Designing a nanobody against ParE, one mutant at a time

The target is the plasmid stabilization system protein ParE from Chitinophagaceae: MAYKIIYKKRFQKRLFKLLDYLKSAWGEEVADEFIIRLQKRLQTLSKQPYIGAPSSVIKPVRSILITKHNRLYYRIKDDTIEVLNMYDTRRHPRKSIYL
The binder is a nanobody, numbered sequentially along its chain, and this is the starting parent: DVQLVESGGGSVQAGGSLRLSCAASGKTFDIFLMGWFRQAPGKEREGVAAGWVRTSRTYYADSVKGRFTVSLDNAENTVYLQMNSLKPEDTALYYCAALVNFNTPVLNPEVYSYWGQGTQVTVSS

The predicted pose of the binder on its target:
């Protein structure tokens, strides 16, 4: 039983910018690896929506790592996962609360 | 708005090759993937191949793996489908499509927002 996933515009914009950056700075293979990891994490999330760490600041937001450098933020609404944003794990915690 | 124009269709004998092209124009900045779809008479439109605009990752239907190759030329906003070892069952109207709102699965026609007019591919035995 897999949850439906909806991708919010803020996430889409961040993904678009990240792929541009990865391709231009590190080459297509690095961008390819990121997409592979993202797809695996989304597949896992659709089957195990509560695996992500709950936010202590913004309910009902949860997060899960895509890579060691990028964290995906989402919430569960009925049978749907809403992917809200994606954020660099090296940023200060204050920025992670403004999805 | 994105406008998509396919070309390169035609008739070929089984075992032959064709190369389809799809030129994208308009607001192409937001495209995540370009895909190729096909529809034979009396059948549903089905995914053939798709590729990311910003990575080299590609996807293929099982029926075309090893025979078809999708490639993208970002400088020309053009996606190509190289079709080798063509079979009569590849006969269909082939469509180019653009995915501008990220969604999955990427070979599902329902997630694509913009479509070309189609180009006919006919493979005779």
């Amino acid at each position: 039983m897999a949850y439906k996933i909806i991708y919010k515009k803020r996430f889409q914009k961040r993904l678009f910018k990240l792929l541009d950056y990865l391709k231009s700075a590190w080459g297509e293979e690095v961008a390819d690896e990121f997409i592979i990891r993202l797809q695996k994490r989304l597949q896992t999330l659709s089957k195990q929506p509560y695996i992500g760490a709950p936010s202590s600041v913004i309910k009902p937001v949860r997060s899960i790592l895509i890579t060691k450098h990028n964290r995906l933020y989402y919430r569960i609404k009925d049978d749907t996962i809403e992917v809200l944003n994606m954020y660099d794990t090296r940023r200060h915690p204050r920025k992670s609360i403004y999805l | 708005d994105v406008q998509l124009v396919e070309s390169g269709g035609g008739s070929v004998q089984a075992g032959g090759s064709l190369r389809l092209s799809c030129a994208a124009s308009g607001k192409t900045f937001d495209i995540f993937l370009m895909g190729w779809f096909r529809q034979a008479p009396g059948k549903e439109r089905e995914g053939v191949a798709a590729g990311w605009v910003r990575t080299s990752r590609t996807y293929y239907a099982d029926s075309v793996k090893g025979r078809f190759t999708v490639s993208l030329d970002n400088a020309e906003n053009t996606v190509y489908l190289q079709m080798n070892s063509l079979k009569p069952e590849d006969t269909a109207l082939y469509y180019c499509a653009a995915l501008v709102n990220f969604n999955t699965p990427v070979l599902n026609p329902e997630v694509y927002s913009y479509w070309g007019q189609g180009t006919q591919v006919t493979v005779s035995s």
All structures here are computed models, and each change in binding is judged from how the modelled interface scores, not from a laboratory measurement.

The first mutant is Phe32Trp/Thr104Ile, with one mutation in CDR1 and one in CDR3. The pair is computed to be favorable, and it becomes the new parent. Phe32 lies against the target's Gln12, Leu15 and Phe16; Trp32 keeps these neighbors, reaches the target's Tyr7 and Phe11 as well, and hydrogen-bonds to Gln12. Thr104 makes only slight contact with the target's Tyr7, whereas Ile104 lies against its Gln39 and Gln43. A likely reason is the larger nonpolar surface at both positions, though the two mutations are not separated.

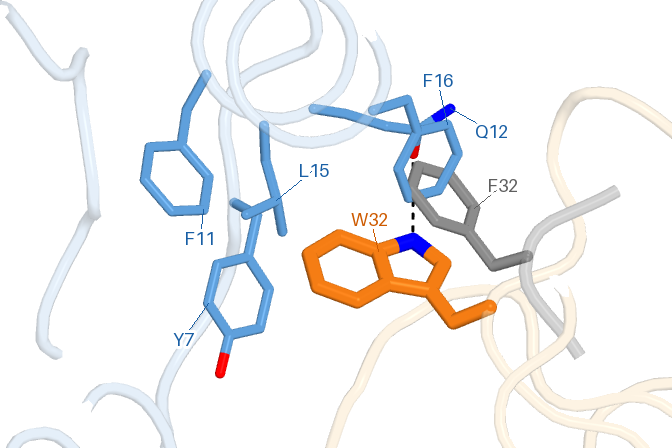
Phe32Trp beside the target's Tyr7, Phe11, Gln12, Leu15 and Phe16, with the old side chain in gray, the new one in orange and the target's residues in blue. Only one of the repeated predictions is pictured each time, with dashes for its possible hydrogen bonds; the text counts only contacts that most of the models share.

Next comes Ile31Thr/Phe102Asn, in CDR1 and CDR3. This mutant is expected to be a much weaker binder, so the parent stays. Ile31 has little to lose, since it only grazes the target's Phe16. Phe102 does more: its ring covers the target's Tyr7, Gln39 and Leu42, and its backbone hydrogen-bonds to Tyr7. In the mutant neither residue is placed with confidence. Asn is small and polar, so it probably cannot replace the aromatic surface of Phe102.

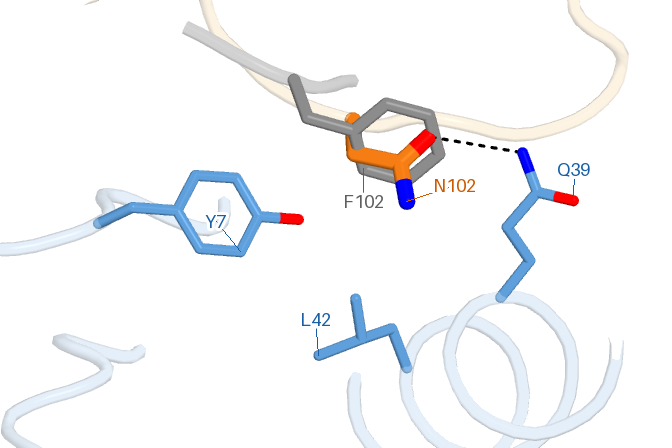
Phe102Asn beside the target's Tyr7, Gln39 and Leu42.

Phe29Leu/Asn101Ile again pairs CDR1 with CDR3. It is computed to be unfavorable, and the parent is kept. Phe29 rests on the target's Phe16, and Leu29 hardly reaches it. Asn101 sits against the target's Tyr7, while Ile101 has only a faint contact with Gln12. Nearby, the binder's Asp30 loses its salt bridge to the target's Lys9 and its hydrogen bond to Gln12. The loss of that charged pair may contribute, but the contacts do not say which mutation is responsible.

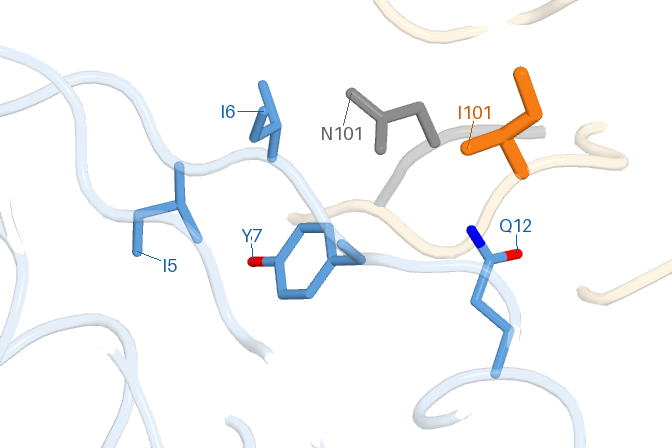
Asn101Ile beside the target's Ile5, Ile6, Tyr7 and Gln12.

The next mutant carries four mutations: Phe29Leu/Trp32Glu in CDR1 and Ser56Asn/Arg57Asn in CDR2. It is expected to be a far weaker binder, and the parent is unchanged. Trp32 covers the target's Tyr7, Phe11, Gln12, Leu15 and Phe16. Ser56 hydrogen-bonds to the target's Glu28 and Asp32, and Arg57 lies along Ile35 and Ile36 while its backbone bonds to Asp32. None of the four new residues has a reliable position in the model. A charged Glu among so many nonpolar side chains is a plausible part of the problem, but four mutations at once cannot be untangled.

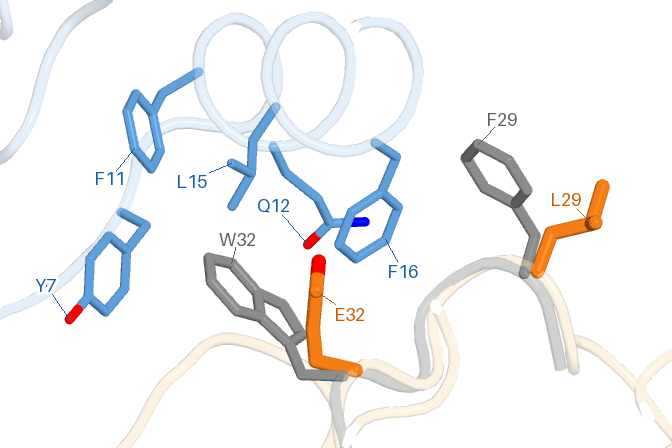
Trp32Glu and Phe29Leu, laid onto the parent's pose, beside the target's Tyr7, Phe11, Gln12, Leu15 and Phe16.

Thr55Val/Arg57Lys changes two CDR2 residues. It is computed to be favorable and becomes the parent. Thr55 touches the target's Leu19, Ala31, Asp32 and Ile35 and hydrogen-bonds to Asp32. Val55 gives up Asp32 but keeps the three nonpolar neighbors. Lys57 reproduces the contacts of Arg57: Ile35, Ile36 and a backbone hydrogen bond to Asp32. Val may simply suit its nonpolar surroundings, yet the contact list as a whole shrinks and does not explain the gain.

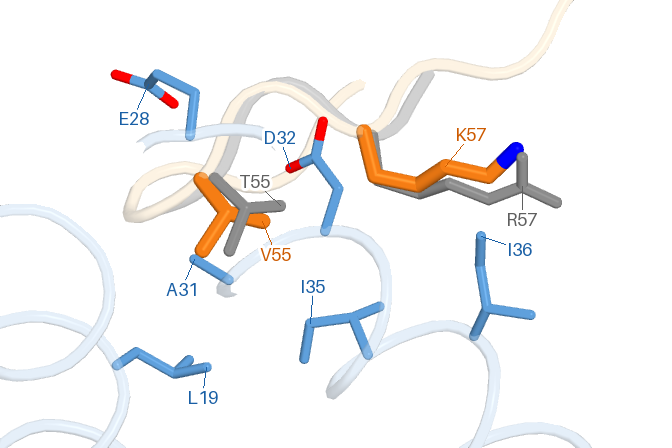
Thr55Val and Arg57Lys beside the target's Leu19, Glu28, Ala31, Asp32, Ile35 and Ile36.

Arg54Lys/Ser56Ala/Lys57Tyr/Ile104Ser makes three changes in CDR2 and one in CDR3. The mutant is expected to be a much weaker binder, and the parent stands. In the parent, Arg54 forms a salt bridge with the target's Asp20, Ser56 hydrogen-bonds to Glu28 and Asp32, Lys57 lies on Ile35 and Ile36, and Ile104 rests on Gln43. The model cannot place any of the replacements confidently. Ala56 has no side-chain hydroxyl with which to bond, which may be one loss among several.

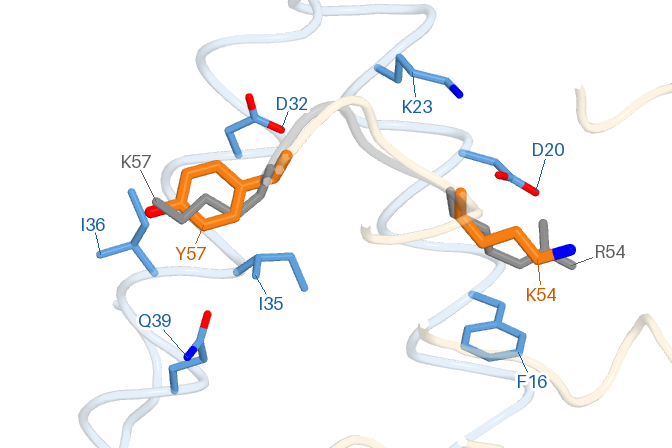
Lys57Tyr and Arg54Lys, laid onto the parent's pose, beside the target's Phe16, Asp20, Lys23, Asp32, Ile35, Ile36 and Gln39.

Ser56Thr/Tyr59Trp stays within CDR2. It is computed to be strongly unfavorable, and the parent is retained. Thr56 looks sound: it touches the target's Glu28 and hydrogen-bonds to Asp32 through both backbone and side chain. Tyr59, however, hydrogen-bonds to the target's Gln39 and lies against it, while Trp59 has only marginal contact there. The bulkier Trp probably fits this spot poorly, although the pair alone cannot prove it.

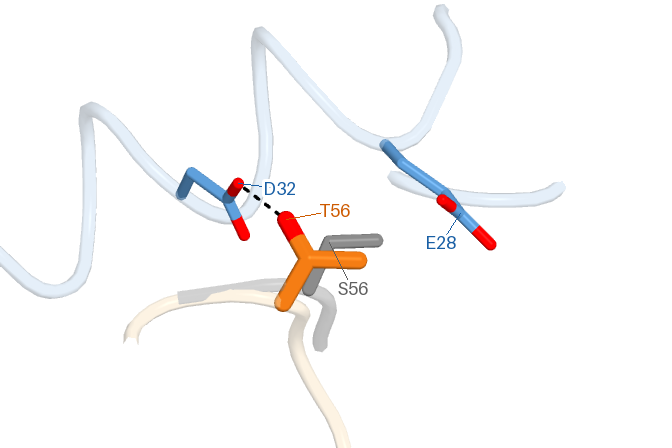
Ser56Thr beside the target's Glu28 and Asp32.

Ser56Thr/Pro105Glu starts from the same parent and joins the same Thr to a CDR3 mutation. This one is expected to be a stronger binder and becomes the new parent. Thr56 makes the same contacts as in the previous mutant, so Thr56 is unlikely to have been the fault there, and suspicion shifts to Trp59. Neither Pro105 nor Glu105 holds a steady contact with the target. Phe102 now reaches the target's Phe11 and bonds to Gln12 through its backbone, while Asp30 loses its links to Lys9 and Gln12. With gains and losses mixed, the contacts explain the improvement only in part.

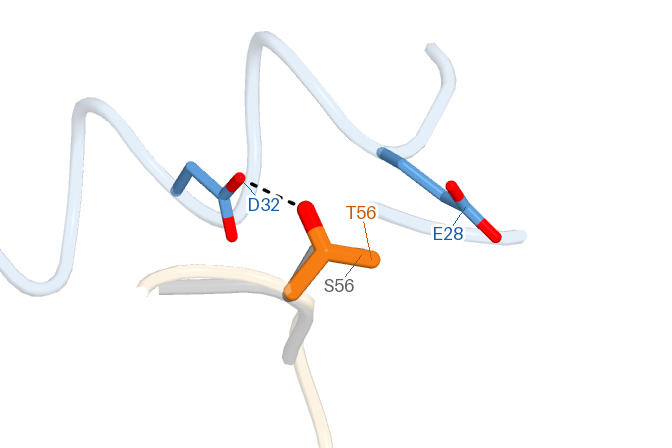
Ser56Thr beside the target's Glu28 and Asp32.

Val55Ala/Thr56Phe/Phe102Gly/Asn103Gln alters two residues in CDR2 and two in CDR3. It is computed to be strongly unfavorable, so the parent remains. Ala55 has weaker contacts than Val55, and Phe56 loses the side-chain hydrogen bond to the target's Asp32. Phe102 had covered the target's Tyr7, Phe11, Gln12 and Leu15; Gly102 keeps only a backbone hydrogen bond to Tyr7. Residue 103 has little contact either way. Gly has no side chain to fill the space, which probably matters here.

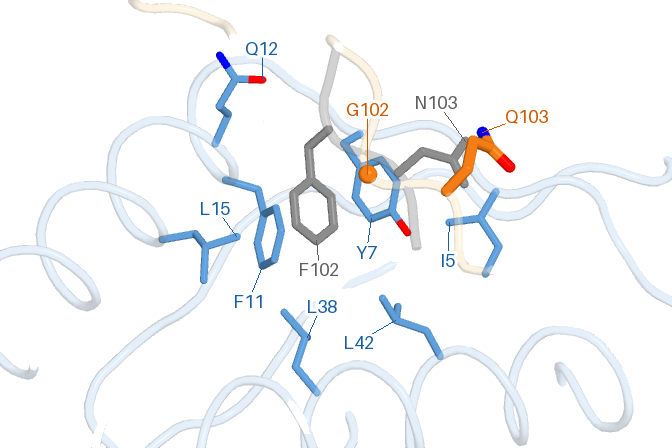
Phe102Gly and Asn103Gln beside the target's Ile5, Tyr7, Phe11, Gln12, Leu15, Leu38 and Leu42.

Trp52Asn/Thr56Ile returns to CDR2. The mutant is expected to be a far weaker binder and is not carried forward. Trp52 rests on the target's Ile35, and Asn52 has no steady contact. Ile56 still touches the target's Glu28 and keeps its backbone hydrogen bond to Asp32, but has no side-chain group to form the other one. Trp32 also shifts away from the target's Gln12 and Leu15. Losing an aromatic side chain and a polar one together may explain the drop, without showing which counts more.

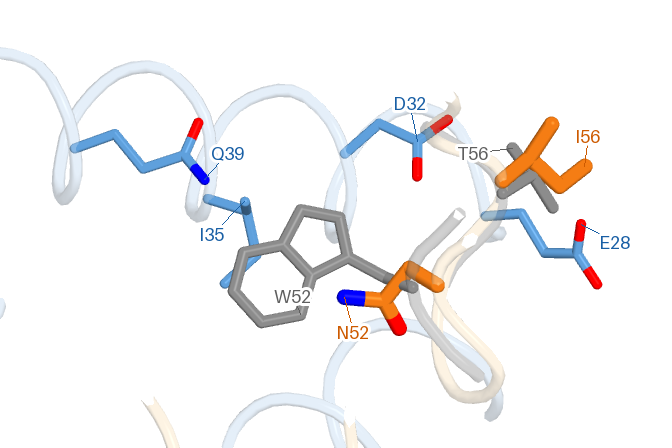
Thr56Ile and Trp52Asn beside the target's Glu28, Asp32, Ile35 and Gln39.

Tyr59Phe/Phe102Tyr removes one hydroxyl from CDR2 and adds one in CDR3. It is computed to be strongly unfavorable, and the parent holds. Phe59 loses the hydrogen bond to the target's Gln39 and nearly all contact with it. Tyr102 gains a hydrogen bond to that same Gln39, but moves off the target's Phe11, Gln12 and Leu15. The added polar group may draw residue 102 away from its nonpolar neighbors.

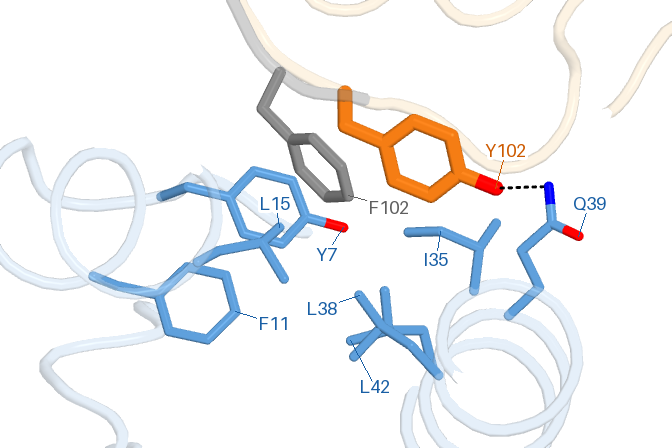
Phe102Tyr beside the target's Tyr7, Phe11, Leu15, Ile35, Leu38, Gln39 and Leu42.

Trp32Ser/Arg54Met combines CDR1 and CDR2. It is expected to be a weaker binder, and the parent is kept. Trp32 had touched the target's Gln12, Leu15 and Phe16 and hydrogen-bonded to Gln12; Ser32 keeps only Phe16. Met54 actually gains contacts, with the target's Leu19 and Asp20 and a backbone hydrogen bond to Lys23. The small Ser is therefore the likelier weakness, though this is not isolated.

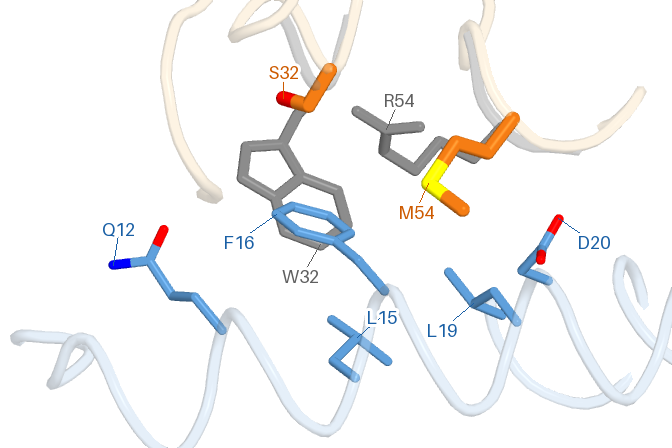
Arg54Met and Trp32Ser beside the target's Gln12, Leu15, Phe16, Leu19 and Asp20.

Val55Lys/Ile104Leu changes one residue in CDR2 and one in CDR3. It is computed to be strongly unfavorable, and the parent stays. Lys55 still touches the target's Leu19 but not Ala31. Leu104 keeps Gln39 and Leu42 while losing Gln43 and a backbone hydrogen bond to Gln39. The backbone bonds of Thr56 and Lys57 to the target's Asp32 vanish too. A charged Lys probably suits this nonpolar spot poorly.

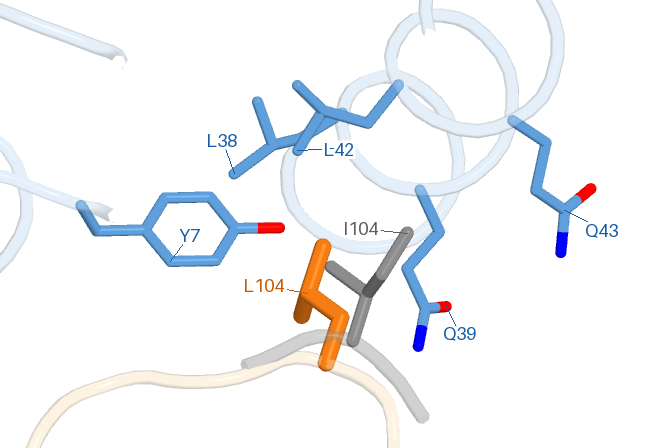
Ile104Leu beside the target's Tyr7, Leu38, Gln39, Leu42 and Gln43.

Val55Gln/Phe102Pro touches CDR2 and CDR3. This mutant is expected to be a much weaker binder, leaving the parent in place. Val55 sits on the target's Leu19 and Ala31; Phe102 covers Tyr7, Phe11, Gln12 and Leu15. Neither Gln55 nor Pro102 has a trustworthy position in the model. Pro lacks an aromatic ring, so it probably cannot restore the surface lost with Phe102.

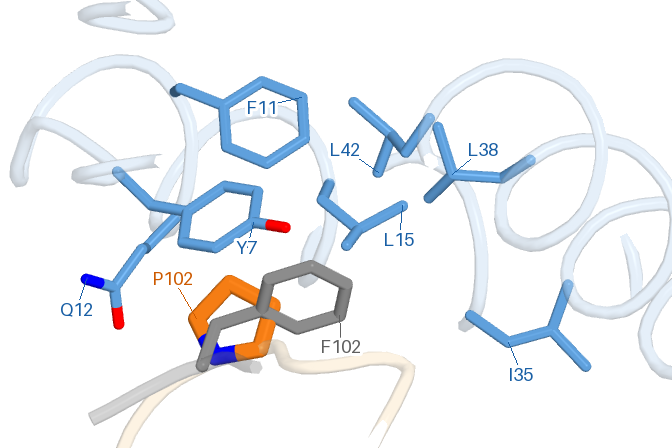
Phe102Pro, laid onto the parent's pose, beside the target's Tyr7, Phe11, Gln12, Leu15, Ile35, Leu38 and Leu42.

Phe29Asp/Arg54Lys/Leu99Ala/Ser113Asn spreads four mutations over the three loops. It is computed to be favorable and becomes the parent. Positions 29, 99 and 113 have no steady contact with the target before or after. Arg54 rests on the target's Phe16; Lys54 adds Leu19 and a backbone hydrogen bond to Lys23. Trp32, Trp52 and Val55 each gain a neighbor as well. Lys54 may help, but Met54 made similar contacts in a weaker mutant, so the contacts do not settle where the gain comes from.

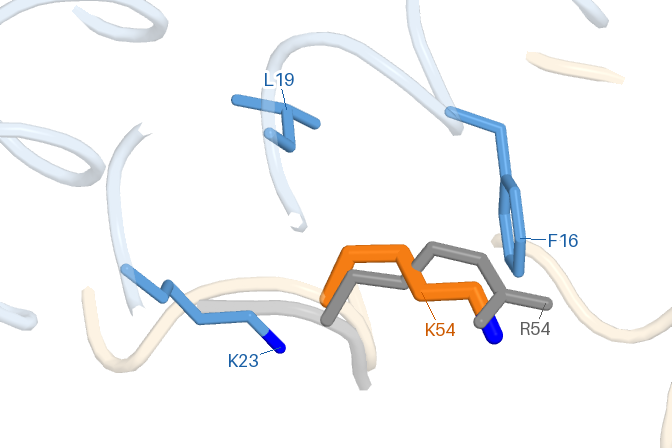
Arg54Lys beside the target's Phe16, Leu19 and Lys23.

Trp32Ser/Thr56Lys tests CDR1 and CDR2 together. It is expected to be a weaker binder, and the parent is not replaced. Trp32 touches the target's Gln12, Leu15, Phe16 and Leu19, whereas Ser32 has only a trace of contact with Phe16. Lys56 keeps Glu28 and the backbone hydrogen bond to Asp32, but loses the side-chain one. As before, Ser is probably too small to replace Trp32.

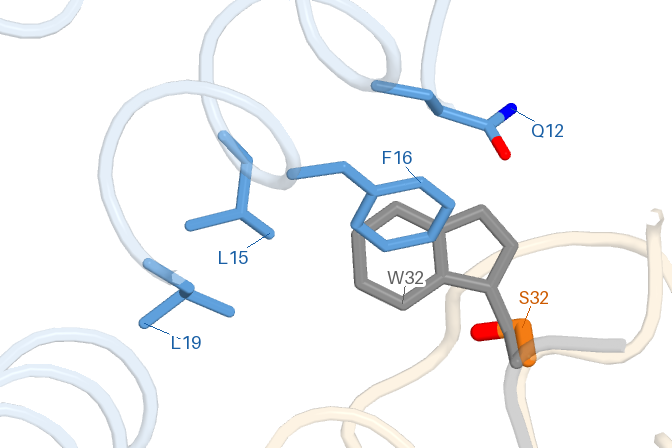
Trp32Ser beside the target's Gln12, Leu15, Phe16 and Leu19.

The best design overall is therefore the Phe29Asp/Arg54Lys/Leu99Ala/Ser113Asn mutant with the earlier gains beneath it, and it is predicted to bind far more strongly than the starting nanobody: DVQLVESGGGSVQAGGSLRLSCAASGKTDDIWLMGWFRQAPGKEREGVAAGWVKVTKTYYADSVKGRFTVSLDNAENTVYLQMNSLKPEDTALYYCAAAVNFNIEVLNPEVYNYWGQGTQVTVSS

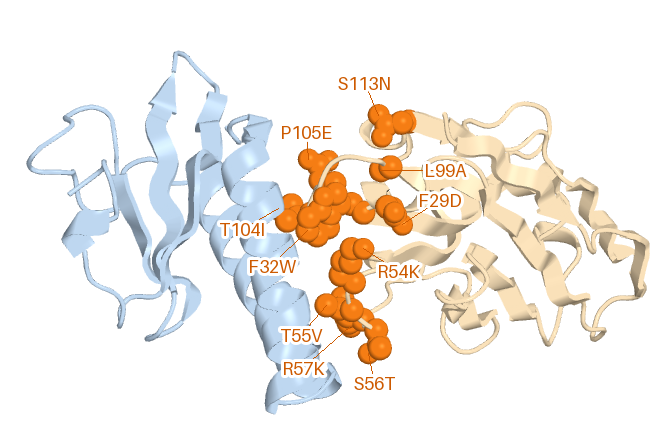
The whole final complex, with the target in pale blue, the binder in pale orange and the side chains that differ from the start as orange spheres.

What does this target want from a binder? The predictions favor large aromatic side chains at 32 and 102, facing the target's Phe11, Gln12, Leu15 and Phe16. Trp32 appears in the best design, while Ser or Glu there always accompanies a loss. At 102, every departure from Phe (Asn, Gly, Tyr or Pro) comes with a large loss, though never as a lone mutation. Trp52 also looks worth keeping, on the evidence of one double mutant.

In CDR2, the predictions favor a compact nonpolar Val at 55, near the target's Leu19, Ala31 and Ile35; Ala, Lys and Gln all appear in much weaker mutants. Position 56 suits a small hydroxyl side chain, Ser or Thr, that can bond to the target's Asp32. Lys works at 57, and Tyr59 should stay for its hydrogen bond to Gln39. Lys54 is acceptable in the best design, but it also appears in a poor mutant, so its own value is open.

In CDR3, Ile104 is favored over Ser or Leu, and Asn101 over Ile, with the same caution about combined mutations. Above all, the predictions advise against shrinking or charging the side chains that cover the target's nonpolar surface, and against giving up the polar contacts with its Asp32 and Gln39.